The target is a DNA-binding protein from Archaea, and the binder is a nanobody.

Target sequence: MSEMTEEGEEGNASAYEKALEEARKERIAELQRRETLKQLLEPAAYERLANIRAASPQTYQQLASLVIYLYQNGQLRGKLSEEALQQLIGKIVSNRRETKITRISK
Starting nanobody: QVQLQESGGGLVQPGGSLRLSCAASGTTGGPLAWGWYRQAPGKERELVASIGLYDFINYAESVEGRFTISRDNVKNTLYLQMNSLKPEDTAMYYCRDFVDGSWGQGTQVTVSS

In silico complex, binder last:
Amino acid sequence: MSEMTEEGEEGNASAYEKALEEARKERIAELQRRETLKQLLEPAAYERLANIRAASPQTYQQLASLVIYLYQNGQLRGKLSEEALQQLIGKIVSNRRETKITRISK
Amino acid sequence: QVQLQESGGGLVQPGGSLRLSCAASGTTGGPLAWGWYRQAPGKERELVASIGLYDFINYAESVEGRFTISRDNVKNTLYLQMNSLKPEDTAMYYCRDFVDGSWGQGTQVTVSS
């Protein structure tokens, strides 16, 4: 029965376990965010957001954060319609294209 | 990104009125949700009034009944009519586009006793 712990092996196992715990926390947080979004979006809008999540994770992250932010700041009451979601998508996409054009033109 | 330019601030006596304007440019269609914040010296920036999605209007309790927010979609301009001004309304007033996250540079409102 050894109390001595090899620092290298214990350090590697501890780093691995910390990485697993962080991944679990991120998964739980994402599931909680999806449940929140389900309550904030009309069914058709939620389905469209899920399709975006599969096709464009970057757009999904921006859009999901924006919807929750707008609700938390009193800028959205009631459920967001598919039409309103499309307006938000348009603003997000337009801002990316405008930013890229500015950088390229120097 | 939307560019926001505030104007209309100034020095006014208690009980006076001011009208702030925020002109939006830089993208088509104008802001979908925007509003006014203010920041007094030594305090955090706080929401004063906003027009959200579906034209839903919010006011801070401290200004409700005295301030009126409105917009002109043709000019892409947001207004804040401030009546019955008090010394505690003294602050830098900022316009913000909630969707874009952009801020204006601010316009100073000073209500002197």

Every structure and every binding effect described here was computed; nothing was measured at the bench.

The first step was F98S, in CDR3 of the binder (residues are numbered sequentially along each chain). This substitution is expected to leave affinity about unchanged, so the working design kept F98. The phenylalanine had packed against the target's Y69 and Q75. The serine gave up that packing and formed a hydrogen bond to Q75 instead, while the backbone of the binder's W34 gained a hydrogen bond to Q75, and S50 exchanged its own hydrogen bond to Q75 for packing. A plausible reading is that the new polar contacts roughly paid for the lost aromatic surface.

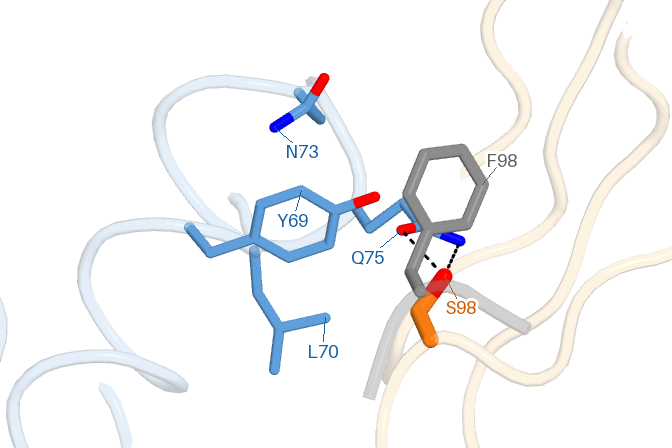
F98S in close-up, with the old side chain in gray, the new one in orange, and the target's Y69, L70, N73 and Q75 in blue. These views use one predicted model apiece and draw its polar contacts as dashes; the text follows the consensus of the predictions, so the two can differ.

Next came G52I, in CDR2. It is expected to reduce affinity greatly, and G52 stayed. The glycine had made only marginal contact with the target's Q75, and with isoleucine the complex could not be placed reliably, so there are no new contacts to compare. Glycine has no side chain, and the likeliest problem is that a branched, bulky one does not fit at this spot.

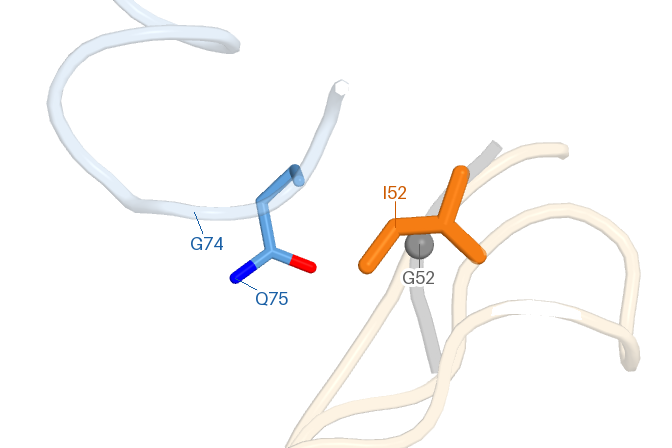
G52I laid onto the earlier design's pose, near the target's G74 and Q75.

The following step, S50T, also fell in CDR2. A large reduction in affinity is expected from it, and the working design did not change. S50 had hydrogen-bonded to the target's Q75. Threonine keeps the hydroxyl, yet the model no longer settled on a dependable interface. Since the main difference is one added methyl group, crowding is a reasonable suspicion, though no contact confirms it.

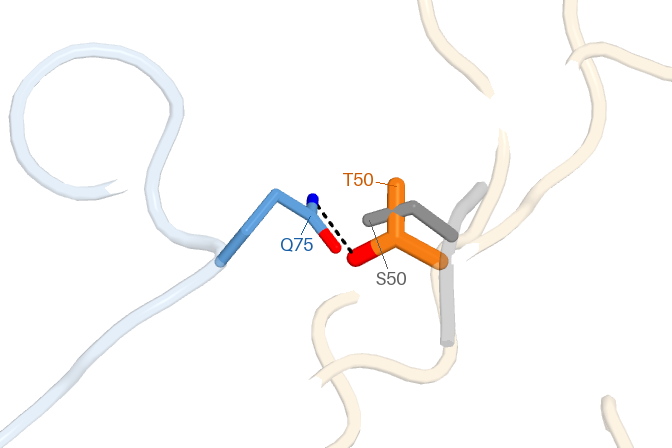
S50T beside the target's Q75.

At position 52 again, G52F was tried on the same working design. It is expected to reduce affinity greatly, and the glycine was retained. As before, a residue that had only grazed the target's Q75 was replaced by a large side chain, and no trustworthy placement came back. An aromatic ring here seems no easier to accommodate than isoleucine, which again points to size.

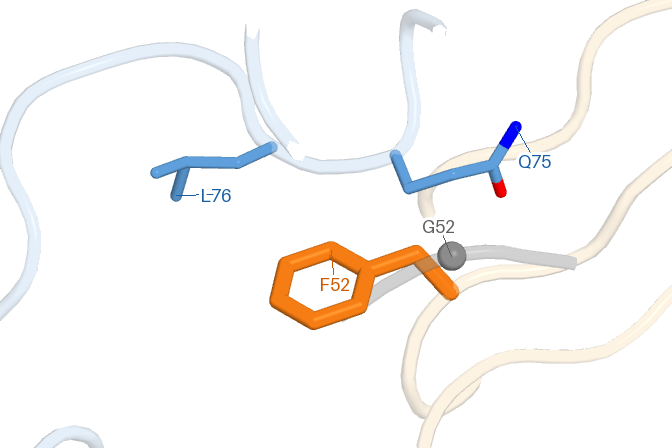
G52F laid onto the earlier design's pose, near the target's Q75 and L76.

G52Q then put a polar side chain at the same CDR2 position. This too is expected to reduce affinity by a wide margin, so G52 was kept once more. Glutamine could in principle have hydrogen-bonded with the target's Q75, but the predicted complex was again too uncertain to show whether it did. With greasy, aromatic and polar replacements all faring badly, bulk is a better explanation than polarity.

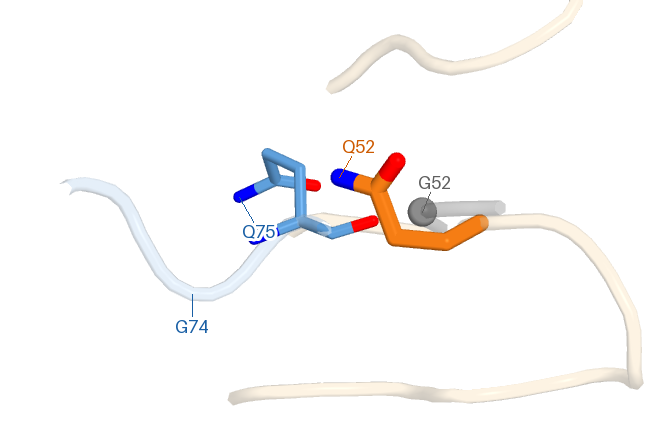
G52Q laid onto the earlier design's pose, near the target's G74 and Q75.

The next step returned to position 50 with S50G, which removes the side chain altogether. It is expected to reduce affinity greatly, and S50 remained in place. The substitution takes away the hydroxyl that had hydrogen-bonded to the target's Q75, and the binding pose became unreliable. That lost polar group may be part of the reason. It is unlikely to be all of it, because in the F98S variant S50 had given up the same hydrogen bond at little predicted cost.

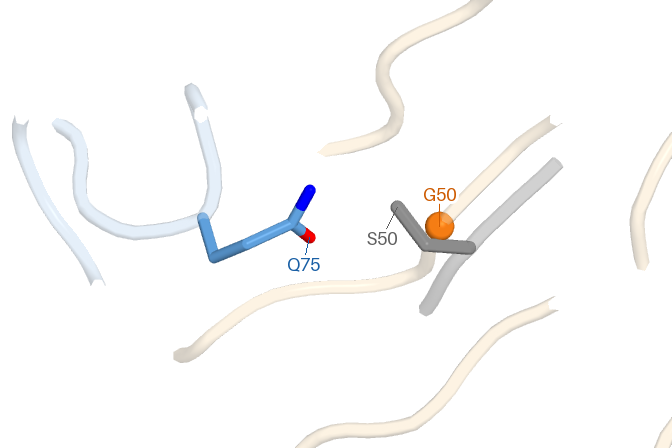
S50G beside the target's Q75.

Y54F, further along CDR2, removes a single hydroxyl group. A large reduction in affinity is expected, and the tyrosine stayed. Y54 had used its side chain to hydrogen-bond to the backbone of the target's S81 while packing on A84. Phenylalanine keeps the ring but cannot make that hydrogen bond, and the interface was no longer predicted with any certainty. The hydroxyl therefore looks important here.

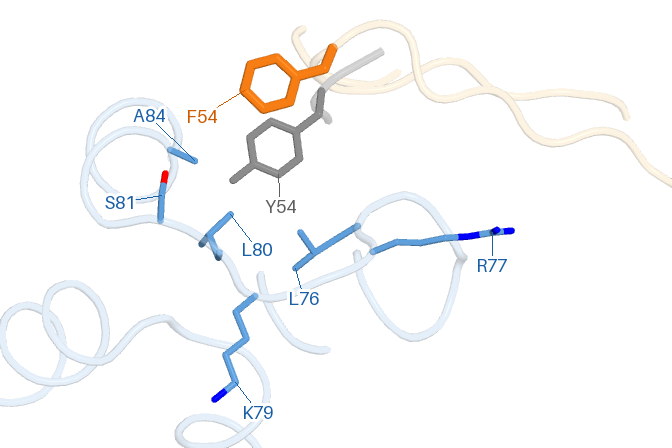
Y54F laid onto the earlier design's pose, near the target's L76, R77, K79, L80, S81 and A84.

One position earlier in CDR2, the next substitution was L53F. It is expected to enhance affinity, plainly though not dramatically, and it was carried forward into the working design. L53 had been held by a backbone-to-backbone hydrogen bond with the target's Q75. F53 kept that bond and also packed its side chain against L70, L80, A84 and L88. This is a greasy patch on the target's surface, and the larger aromatic side chain probably covers more of it than leucine did.

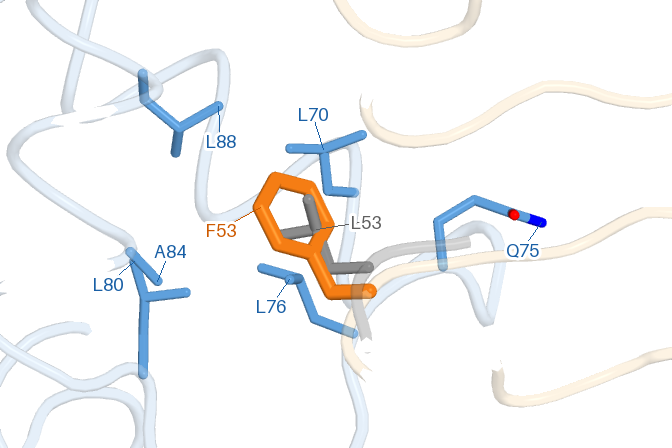
L53F among the target's L70, Q75, L76, L80, A84 and L88.

With F53 now in place, G52F was tried a second time. Affinity is again expected to be greatly reduced, so the working design still had G52. The glycine was still making only slight contact with the target's Q75, and the phenylalanine again left the complex without a reliable placement. The new neighbor at 53 had evidently not made room for a large side chain at 52.

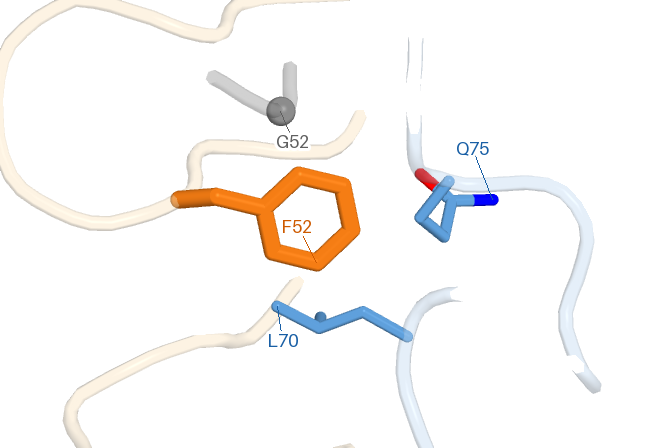
G52F in the design carrying F53, with the target's L70 and Q75.

A33G moved to CDR1 and trimmed away one methyl group. It is expected to reduce affinity greatly, and A33 was kept. The alanine had only brushed the target's Q75, so the contacts do not account for so large an effect, and the variant gave no dependable pose to compare. One possibility is that glycine makes the loop more flexible.

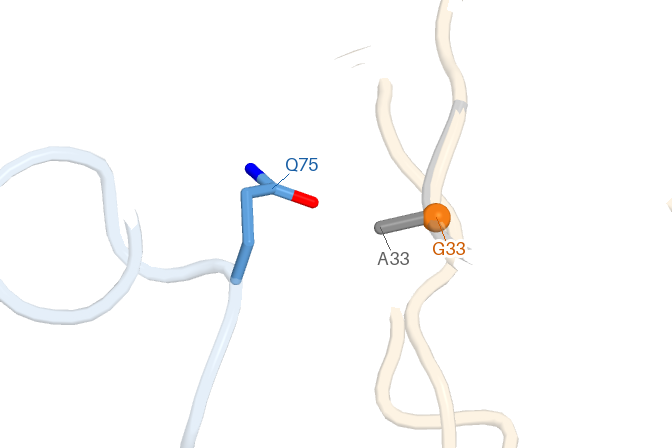
A33G laid onto the earlier design's pose, near the target's Q75.

In CDR3, R96Y replaced a charged, flexible side chain with an aromatic one carrying a hydroxyl. This step is expected to enhance affinity greatly, and Y96 joined F53 in the working design. Both R96 and Y96 hydrogen-bonded to the target's Y69, so the hydrogen bond alone does not explain the gain. The binder's A33 also came to pack on Q75. A neutral, more rigid side chain may simply suit the space beside Y69 better than arginine.

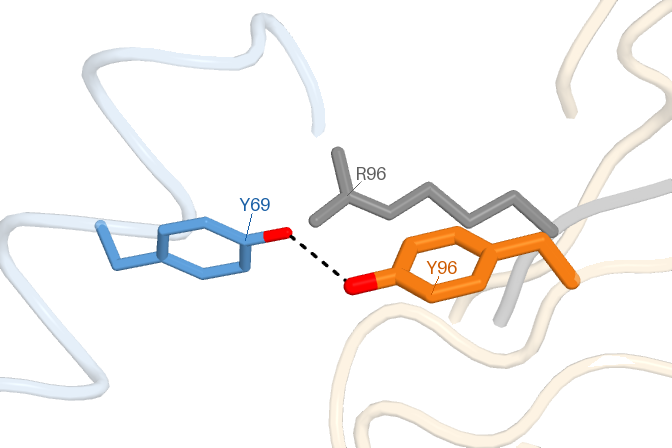
R96Y beside the target's Y69.

Y96F followed at the same position, again a change of one hydroxyl group. It is expected to reduce affinity greatly, and the working design kept Y96. The tyrosine's hydrogen bond to the target's Y69 was lost, and F96 made no lasting contact with the target at all. The ring by itself is evidently not enough, so the benefit of tyrosine here probably depends on its hydroxyl.

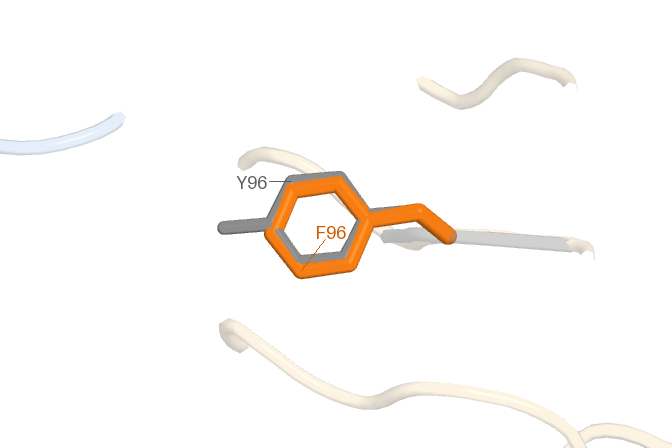
Y96F, with the old binder laid onto the new pose; no target residue lies close enough to be drawn.

F56S, in CDR2, swapped a large aromatic side chain for a small polar one. Affinity is expected to stay about the same, and the working design retained F56. The phenylalanine had packed on the target's R77, and the serine still did. Since that contact survived the loss of the ring, the ring itself probably contributes little here.

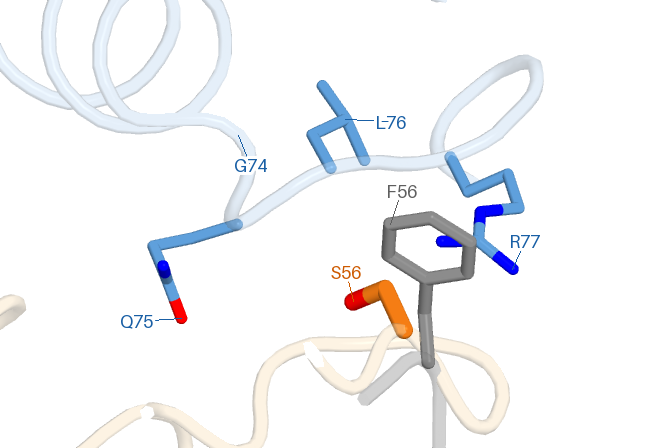
F56S near the target's G74, Q75, L76 and R77.

Y54L revisited the CDR2 tyrosine, this time removing both ring and hydroxyl. It is expected to reduce affinity greatly, so Y54 stayed. In the working design Y54 hydrogen-bonded to S81 of the target, through both that residue's backbone and its side chain. Leucine can form neither bond, and no reliable pose resulted. Together with Y54F, this suggests that a greasy side chain cannot stand in for the tyrosine's polar group.

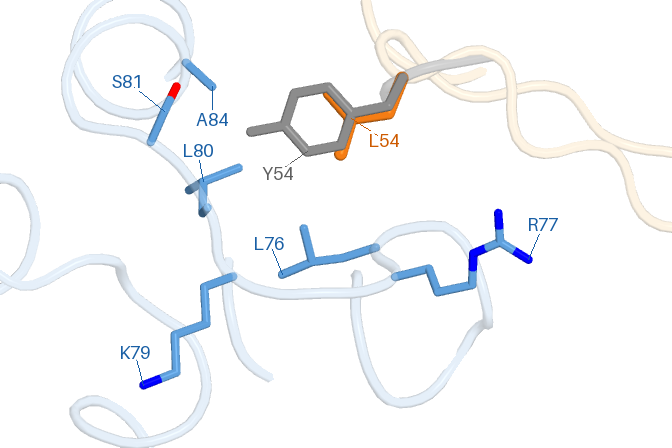
Y54L laid onto the earlier design's pose, near the target's L76, R77, K79, L80, S81 and A84.

F53H tested the CDR2 phenylalanine gained earlier. It is expected to reduce affinity greatly, and F53 was kept. F53 had been packing on the target's L80, A84 and L88 while its backbone bonded with that of Q75. Histidine is also a ring, but a smaller and more polar one, and the complex could no longer be placed with confidence. Polarity is probably a poor match for this greasy patch.

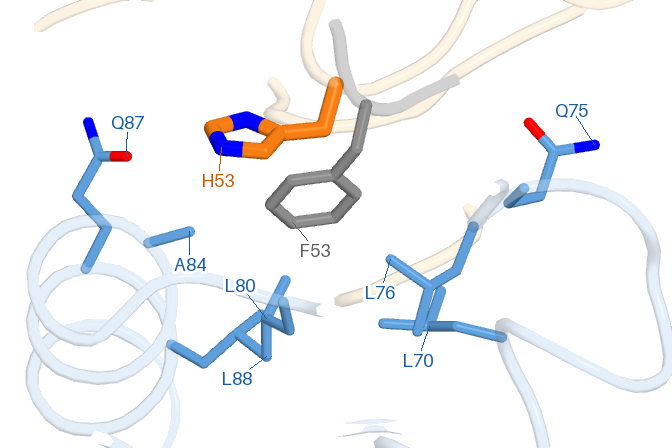
F53H laid onto the earlier design's pose, near the target's L70, Q75, L76, L80, A84, Q87 and L88.

G101K, near the end of CDR3, gave a side chain to a residue that had made no lasting contact with the target. It is expected to enhance affinity, again plainly rather than dramatically, and was carried forward. K101 packed against the target's Y69. Lysine's long side chain can probably reach a surface that glycine left uncovered.

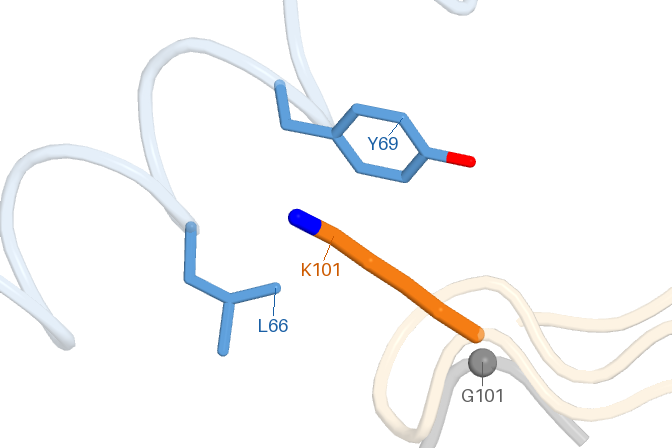
G101K near the target's L66 and Y69.

The working design at this point, L53F/R96Y/G101K relative to the start, is the best of the series, and its affinity is expected to be far higher than that of the starting nanobody.

Final nanobody: QVQLQESGGGLVQPGGSLRLSCAASGTTGGPLAWGWYRQAPGKERELVASIGFYDFINYAESVEGRFTISRDNVKNTLYLQMNSLKPEDTAMYYCYDFVDKSWGQGTQVTVSS

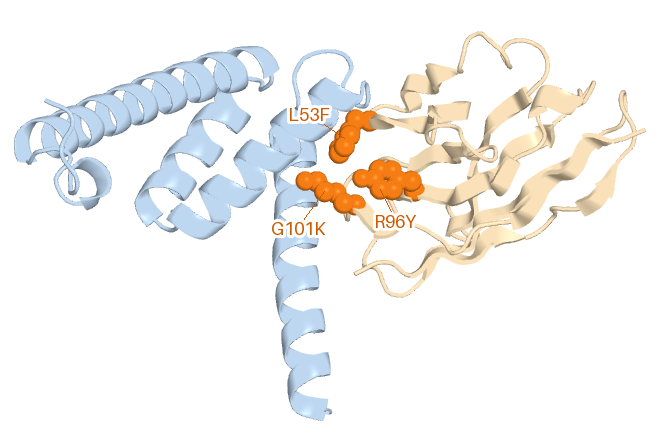
The whole final complex, with the target in pale blue, the binder in pale orange, and the side chains that differ from the start as orange spheres.

For this target, the predictions favor a binder that fills the greasy patch formed by L70, L76, L80, A84 and L88 with a large, nonpolar aromatic side chain. Phenylalanine at 53 did this better than leucine, and histidine failed. Beside the patch, position 54 needs a tyrosine whose hydroxyl can hydrogen-bond to S81, since neither phenylalanine nor leucine could replace it. Position 96 likewise favors tyrosine, with both its ring and its hydroxyl, next to the target's Y69. A lysine at 101 adds packing on that same Y69, although no other side chain was tried there.

Around Q75 the fit appears tight. The predictions favor glycine at 52, serine at 50 and alanine at 33, and they warn against adding bulk at 52 or making even small changes at 50 and 33, though the reasons at these last two positions remain uncertain. Positions 56 and 98 look more forgiving, as serine was predicted to do about as well as phenylalanine at each, with 98 tested only in the starting design. The binder's L32, V99 and D100 also touch the target, at Q87 and K91, at L70, L88 and K91, and at N95 respectively, but none of them was varied, so how much they matter is still open.